A nanobody against an enterococcal NTF2-family protein

The target is a nuclear transport factor 2 (NTF2) family protein from an unclassified Enterococcus, possibly a single domain of it.

Target sequence: MKKSEETMVLMAYRNHYRWMIEADIEKLEQSLAPTFFLQHMSGLKQEKAVWLAEIASGGMNYLASHEDWVDTKIEGEKAELVGRNKVEAIIHENQGTWRLQLKMSFEKINGQWIILQAIASMY

The binder is a 116-residue nanobody, numbered sequentially along its chain rather than by an antibody scheme.

Starting sequence: QVQLVESGGGLVQPGGRLRLSCAASGFKGVILIMQWYRQSPGTERELVAAIRLDDGETDYGDSVKGRFTISRDNAKTTVYLEMNSLKPEDTATYYCSALDYYLAYWGRGTQVTVSS

The predicted pose of the binder on its target:
């Protein structure tokens, strides 16, 4: 069922963006591993709790996203995804639109594709 | 209201020189790195040069090493790209970029054309 699993990983990615924009902290928390980190474009890593707190406070305020391209690789219960979206956001009072590439690792846990980490870069 | 404004582009002959400038304004917080990228039609953006604003450490793309120099002003709000020994292959739109902790910010670009 490789195509079914690809659809689920793609939906996990698209839900991630949806929940970032909605600031749905509970859904984001449930979709991320306890050890999740986001590596920012600076190369510096932000741990899960700190990243979620910044979204909750509005310090990282995602406004809109347009998906340009996404690719997935699935091997058993593990997946890798590279996604490219144009993202409108206000990040600590700096407003802009970014061509944001996220490289994500997933693991399927209890039937759900959980995000282990995300690495941000520009495309 | 983050703005990066490039200037100094133009048309030059092979072997010529240009100086690009990028003025940064409207940032909230600390800019860590300023960079120059370039892009020709049909290609991906290519890193040309980077400078760390705290200590002035620089890095260059292989294709421009020894010919291009990145520098910053004393106020760390403007960066420059000195472009020497220009080649037709250097023809591109040149973009200024700034990185803070979270994200990269881009200017609108300035065109450099090296005609043979």
């Amino acid at each position: 069922m490789k195509k079914s699993e690809e659809t689920m990983v793609l939906m996990a990615y698209r839900n991630h963006y949806r929940w970032m924009i909605e600031a749905d902290i509970e859904k984001l928390e449930q979709s991320l591993a306890p050890t999740f980190f986001l590596q920012h474009m600076s190369g510096l890593k932000q741990e899960k709790a700190v990243w979620l707190a910044e979204i909750a406070s509005g310090g990282m305020n995602y406004l809109a996203s347009h998906e340009d391209w996404v690719d997935t690789k699935i091997e058993g219960e593990k997946a890798e995804l590279v996604g490219r979206n144009k993202v409108e956001a206000i990040i600590h009072e700096n407003q802009g639109t970014w061509r944001l590439q996220l490289k994500m690792s997933f693991e399927k846990i209890n039937g759900q594709w959980i995000i282990l980490q995300a690495i941000a870069s520009m495309y | 209201q983050v703005q990066l404004v490039e200037s100094g582009g133009g048309l030059v002959q092979p072997g010529g020189r240009l100086r690009l400038s990028c003025a940064a304004s409207g940032f909230k917080g600390v800019i860590l790195i300023m960079q120059w990228y370039r892009q020709s039609p049909g290609t991906e953006r290519e890193l040309v040069a980077a400078i760390r604003l705290d200590d002035g450490e620089t890095d260059y793309g292989d294709s421009v090493k020894g010919r291009f120099t990145i520098s910053r002003d004393n106020a760390k709000t403007t960066v420059y790209l000195e472009m020497n020994s220009l080649k037709p292959e250097d023809t591109a739109t040149y973009y200024c970029s700034a990185l803070d902790y979270y994200l990269a910010y881009w200017g609108r670009g300035t065109q450099v054309t090296v005609s043979s």

The target site comprises strand residues H40, L44, Q46, M60, I91, N94, Q95, W98 and M122, and loop residues M41, S42, H92 and E93. At the outset the binder meets it through Y101 to Y105 of CDR3, K28 of CDR1, and framework residues V2 and W106. All structures and outcomes here are computed, not measured. Each step makes substitutions in the incumbent, the best binder so far, and is judged against it.

1. Owing to Y105F, the predicted complex weakens sharply. The binder's Y105 lies against target W98, whereas the phenylalanine variant cannot be placed reliably. Only a hydroxyl is removed, and it has no evident hydrogen-bond partner on the target, so the contacts leave this loss unexplained.

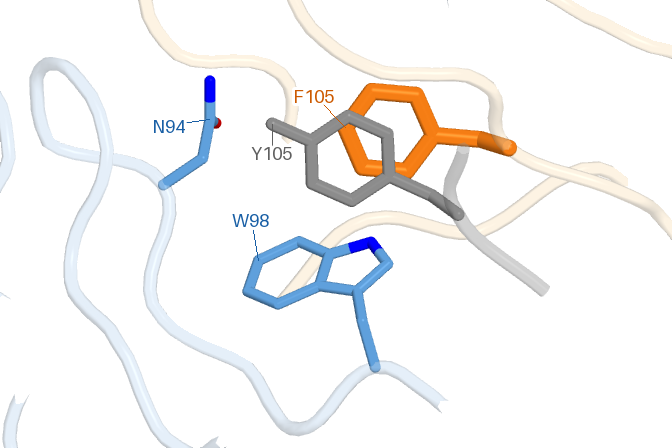
Y105F beside target N94 and W98, with the old side chain gray, the new one orange and target residues blue. These views use one predicted model apiece and draw its polar contacts as dashes; the description keeps to bonds found in a majority of the models.

2. When introduced into this binder, D100T greatly impairs predicted binding. D100, in CDR3, only grazes target S42 and N94, yet threonine leaves the binding mode uncertain. The aspartate may matter more for the loop's shape than for direct contact.

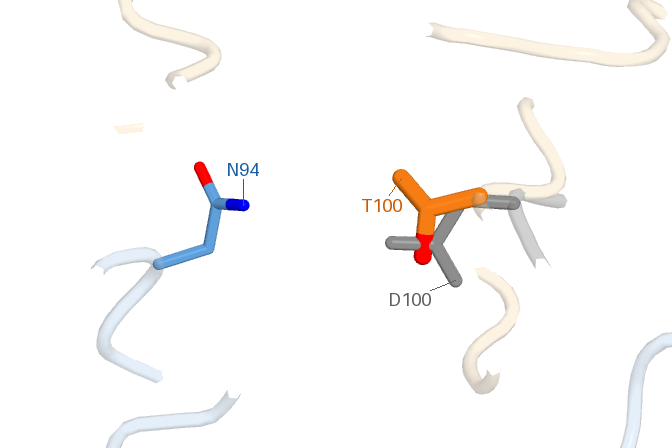
D100T with target N94.

3. Y105L is likely to be highly detrimental to binding, relative to the incumbent. Leucine offers target W98 a hydrophobic partner without the flat ring, and no dependable arrangement emerges. As with phenylalanine, hydrophobicity alone seems insufficient.

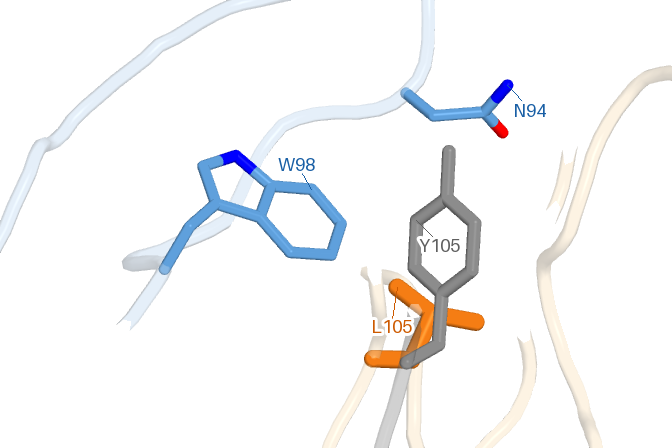
Y105L with target N94 and W98.

4. With Y101R/L103Y, the modelled complex weakens. The binder's Y101 rests on target H40 and L44 and hydrogen-bonds to S42 through its backbone, while L103 sits among M41, I91 and W98. The variant's placement is uncertain, and the added charge cannot be separated from the added bulk as a cause.

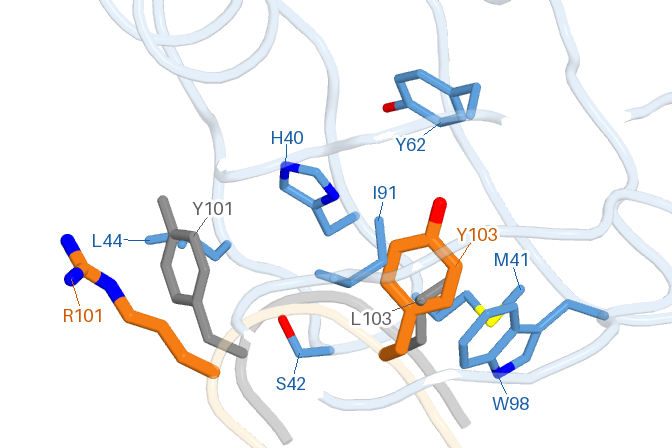
Y101R/L103Y with target H40, M41, S42, L44, I91 and W98.

5. Introducing Y101I impairs predicted binding. A branched aliphatic group replaces the ring that lies against target H40 and L44. The backbone bond to S42 could in principle survive, but the complex is too poorly defined to tell.

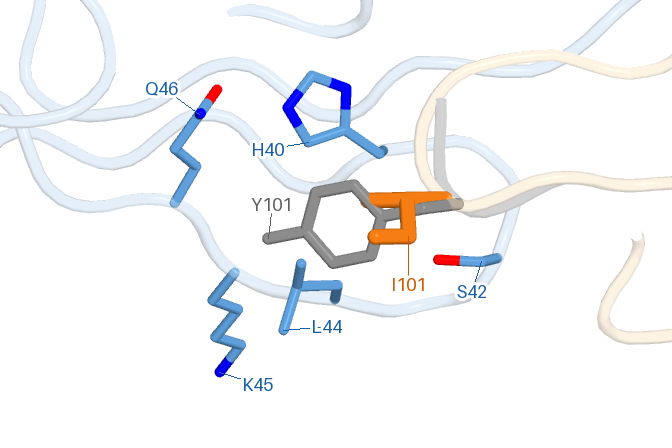
Y101I with target H40, S42 and L44.

6. Y101F is likely to be very damaging to binding. Phenylalanine retains a ring that could cover target H40 and L44, yet the binder finds no convincing fit. The tyrosine's contacts do not explain why so conservative a substitution fares so poorly.

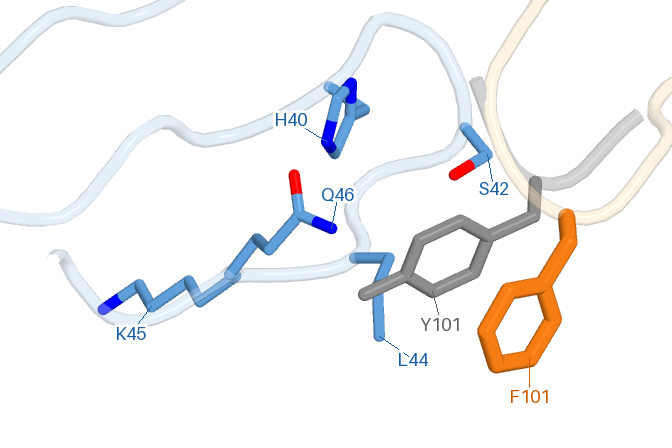
Y101F with target H40, S42 and L44.

7. Owing to D100Y, the predicted complex becomes much weaker. A large aromatic replaces a small acid that only brushes target S42 and N94, and the docking becomes unreliable. As with threonine, a disturbed CDR3 conformation is a plausible cause.

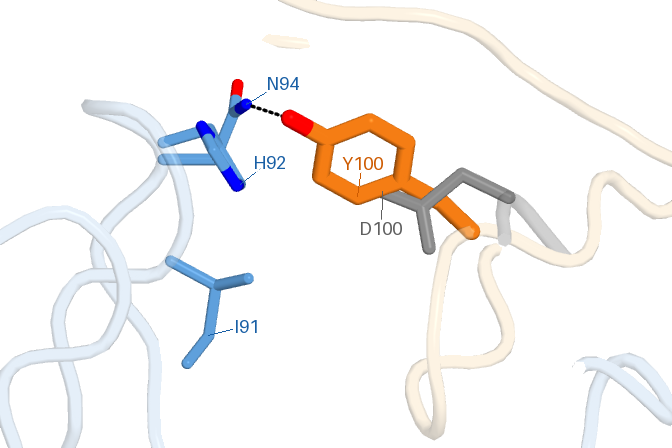
D100Y with target I91, H92 and N94.

8. In this binder, A104G has essentially no effect on predicted binding. The hydrogen bond from position 104 to target W98 uses the backbone, so glycine keeps it. Elsewhere, the binder's L99 gains contact with M41, while K28 loses its hold on E93 and N94. The methyl group appears dispensable, but the starting design remains the incumbent.

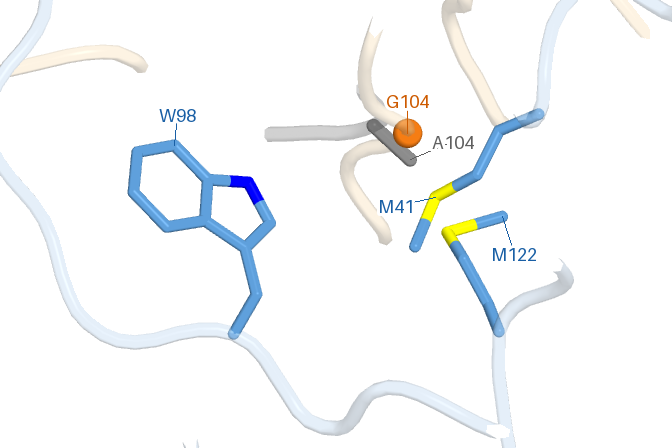
A104G with target M41, W98 and M122.

9. D100P/Y105H is likely to be strongly detrimental to binding. Proline constrains the backbone near target S42 and N94, and histidine offers W98 a smaller, more polar ring. No trustworthy complex results, and either substitution could be responsible.

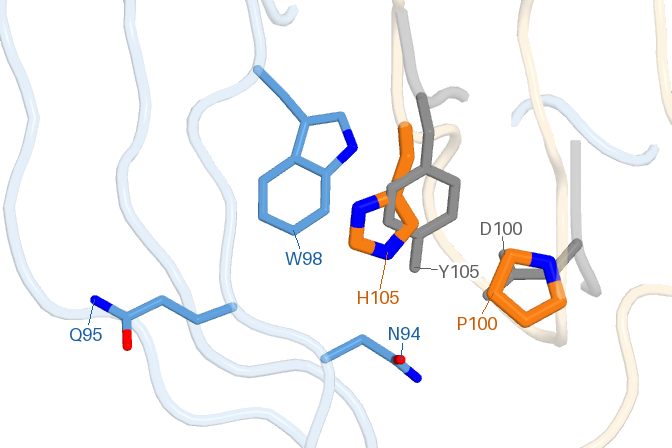
D100P/Y105H with target N94, Q95 and W98.

10. With Y102H, the modelled complex weakens severely. The binder's Y102 contacts target H40, E54, M60, I91 and H92, hydrogen-bonds to E54 and H92, and pairs backbone to backbone with M41. The histidine variant has no well-defined position, perhaps because its shorter side chain cannot span this partly hydrophobic, partly polar pocket.

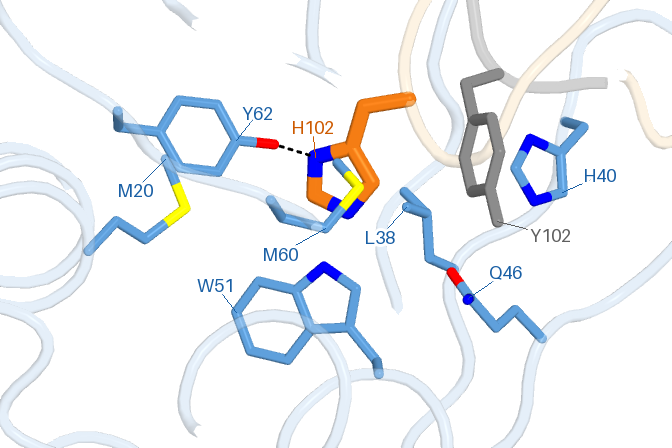
Y102H with target H40, Q46, M60 and Y62.

11. Introducing K28Y/Y102L greatly impairs predicted binding. The binder's K28 lies along target E93 and N94, with a backbone hydrogen bond to N94. The pair removes its positive charge along with the ring and hydroxyl at 102, leaving the interface unresolved. This step alone cannot apportion the loss.

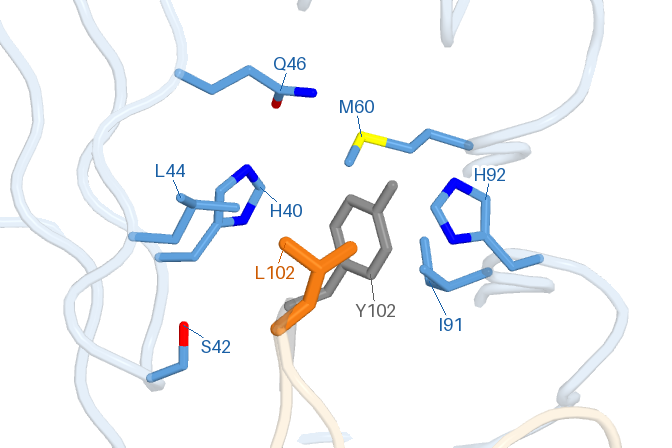
Y102L with target H40, L44, M60, I91 and H92.

12. Y102L alone is likely to be highly detrimental to binding. Leucine might suit target M60 and I91, but its side chain cannot hydrogen-bond and lacks tyrosine's reach, and again no credible fit emerges. This substitution is enough to account for the previous result, so the effect of K28Y remains unknown.

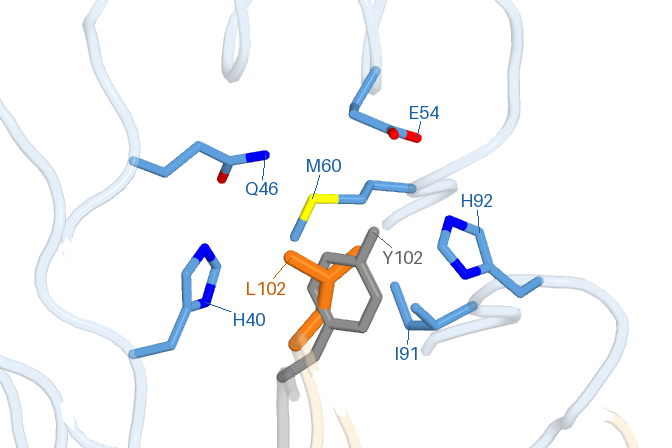
Y102L with target H40, E54, M60, I91 and H92.

13. Owing to Y101P, the predicted complex strengthens, and this variant becomes the incumbent. Proline gives up the contacts with target H40 and L44 but keeps the backbone bond to S42. The binder's L99 now settles against M41 and S42, although K28 loses its packing against N94 and Y102 its hydrogen bond to E54. Proline may hold CDR3 in a favorable shape, which isoleucine and phenylalanine would not enforce.

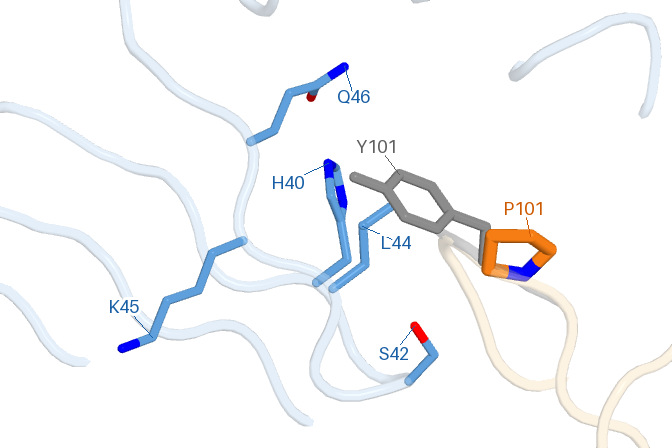
Y101P with target H40, S42 and L44.

14. When introduced into this binder, L103Q/Y105V severely impairs predicted binding. Glutamine brings a polar amide to the hydrophobic patch of target M41, I91 and W98, and valine removes a ring that now touches both N94 and W98. Either could explain why the binder can no longer be placed with confidence.

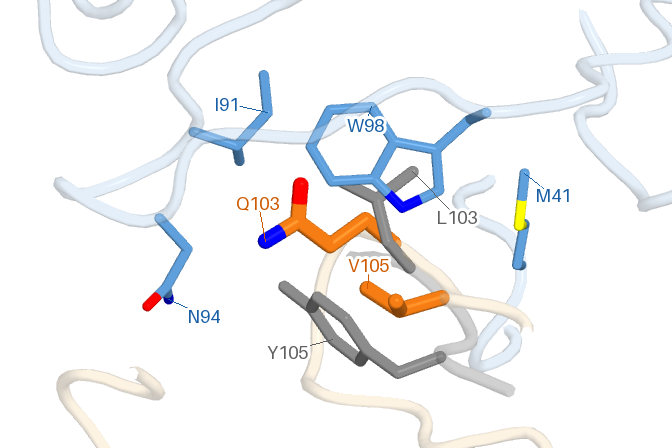
L103Q/Y105V with target M41, I91, N94 and W98.

15. L103Y is likely to be very harmful to binding, relative to the incumbent. Leucine nestles among target M41, I91 and W98, whereas tyrosine yields no settled binding mode. The space probably cannot accommodate a longer, rigid side chain with a polar tip, which may also have contributed in step 4.

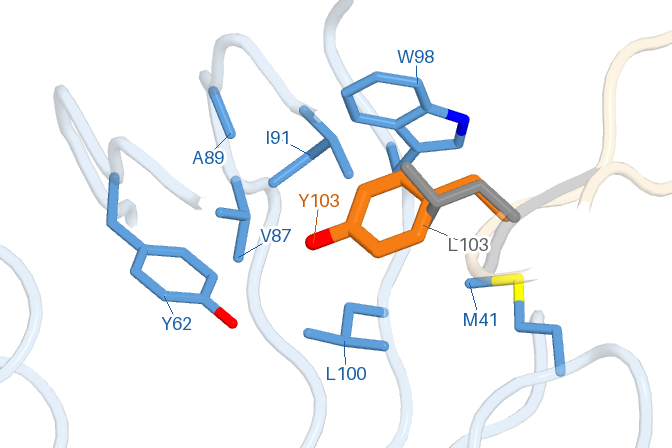
L103Y with target M41, I91 and W98.

16. With V30P/A104Y, the modelled complex strengthens, and both substitutions join Y101P in the incumbent. Y104 keeps the backbone bond to target W98 and adds contact with M41 and M122, whose flexible sulfur-containing side chains suit an aromatic ring. Position 30, in CDR1, has no persistent target contact before or after. The binder's K28 trades its backbone bond to N94 for a salt bridge with E93, and V2 picks up a backbone bond to N94. Y102 gains L44 but loses I91 and its hydrogen bond to H92. The new ring is an attractive explanation, but neither substitution is tested alone.

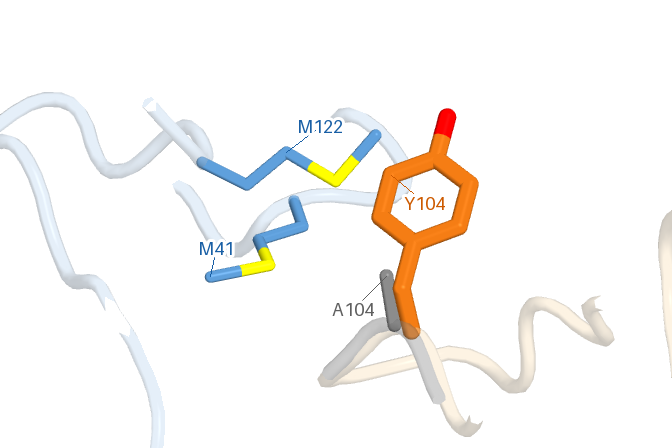
A104Y with target M41 and M122.

17. Introducing D100T into this incumbent impairs predicted binding. Threonine, like aspartate, only skims target S42, and the differences lie elsewhere. The binder's K28 regains its backbone bond to N94, and Y102 its I91 contact and H92 hydrogen bond, but the K28 salt bridge to E93 and the V2 bond to N94 disappear. This again suggests that D100 acts indirectly, through loop geometry.

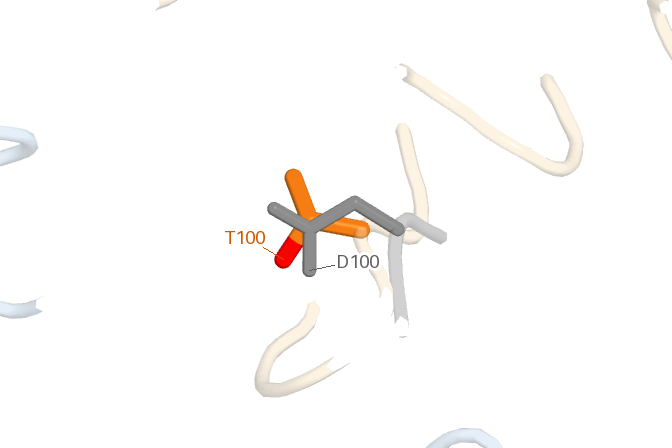
D100T, with no target residue close enough to be drawn.

18. G29D is likely to be beneficial for binding, and it is retained. Glycine at this CDR1 position makes no lasting target contact, whereas aspartate hydrogen-bonds to target H92, a natural partner for a carboxylate. The binder's Y105 also regains contact with N94. The gain plausibly comes from a new polar anchor at the edge of the site.

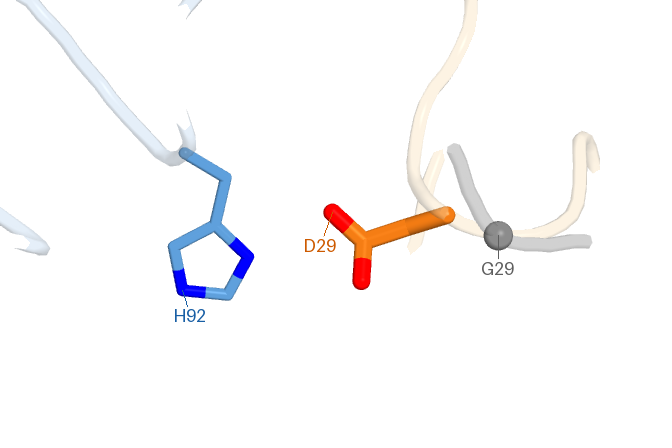
G29D with target H92.

The best design overall carries G29D/V30P/Y101P/A104Y. It is predicted to bind far better than the starting nanobody, and its interface is modelled with confidence.

Final sequence: QVQLVESGGGLVQPGGRLRLSCAASGFKDPILIMQWYRQSPGTERELVAAIRLDDGETDYGDSVKGRFTISRDNAKTTVYLEMNSLKPEDTATYYCSALDPYLYYWGRGTQVTVSS

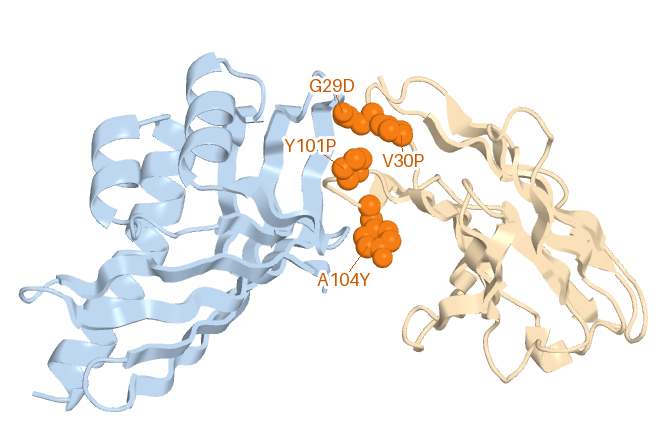
The final complex, with the target pale blue, the binder pale orange and side chains that differ from the start as orange spheres.

The predictions favor a binder whose CDR3 carries the interface, with backbone hydrogen bonds from positions 101, 102 and 104 to target S42, M41 and W98. They favor proline at 101, tyrosine at 102 against target H40, L44, M60 and H92, and leucine at 103 among M41, I91 and W98. Tyrosine at 104, introduced together with P30, covers target M41 and M122, while tyrosine at 105 meets N94 and W98. The binder's L99 and W106 extend this surface over M41 and M122, respectively.

At the polar rim, the preferred design offers lysine at 28 to target E93 and aspartate at 29 to H92, with its N-terminal Q1 and V2 engaging N94 and Q95. The models argue against replacing D100 despite its scant contact, shortening Y102, putting tyrosine at 103, using isoleucine or phenylalanine at 101, or exchanging Y105, even for phenylalanine.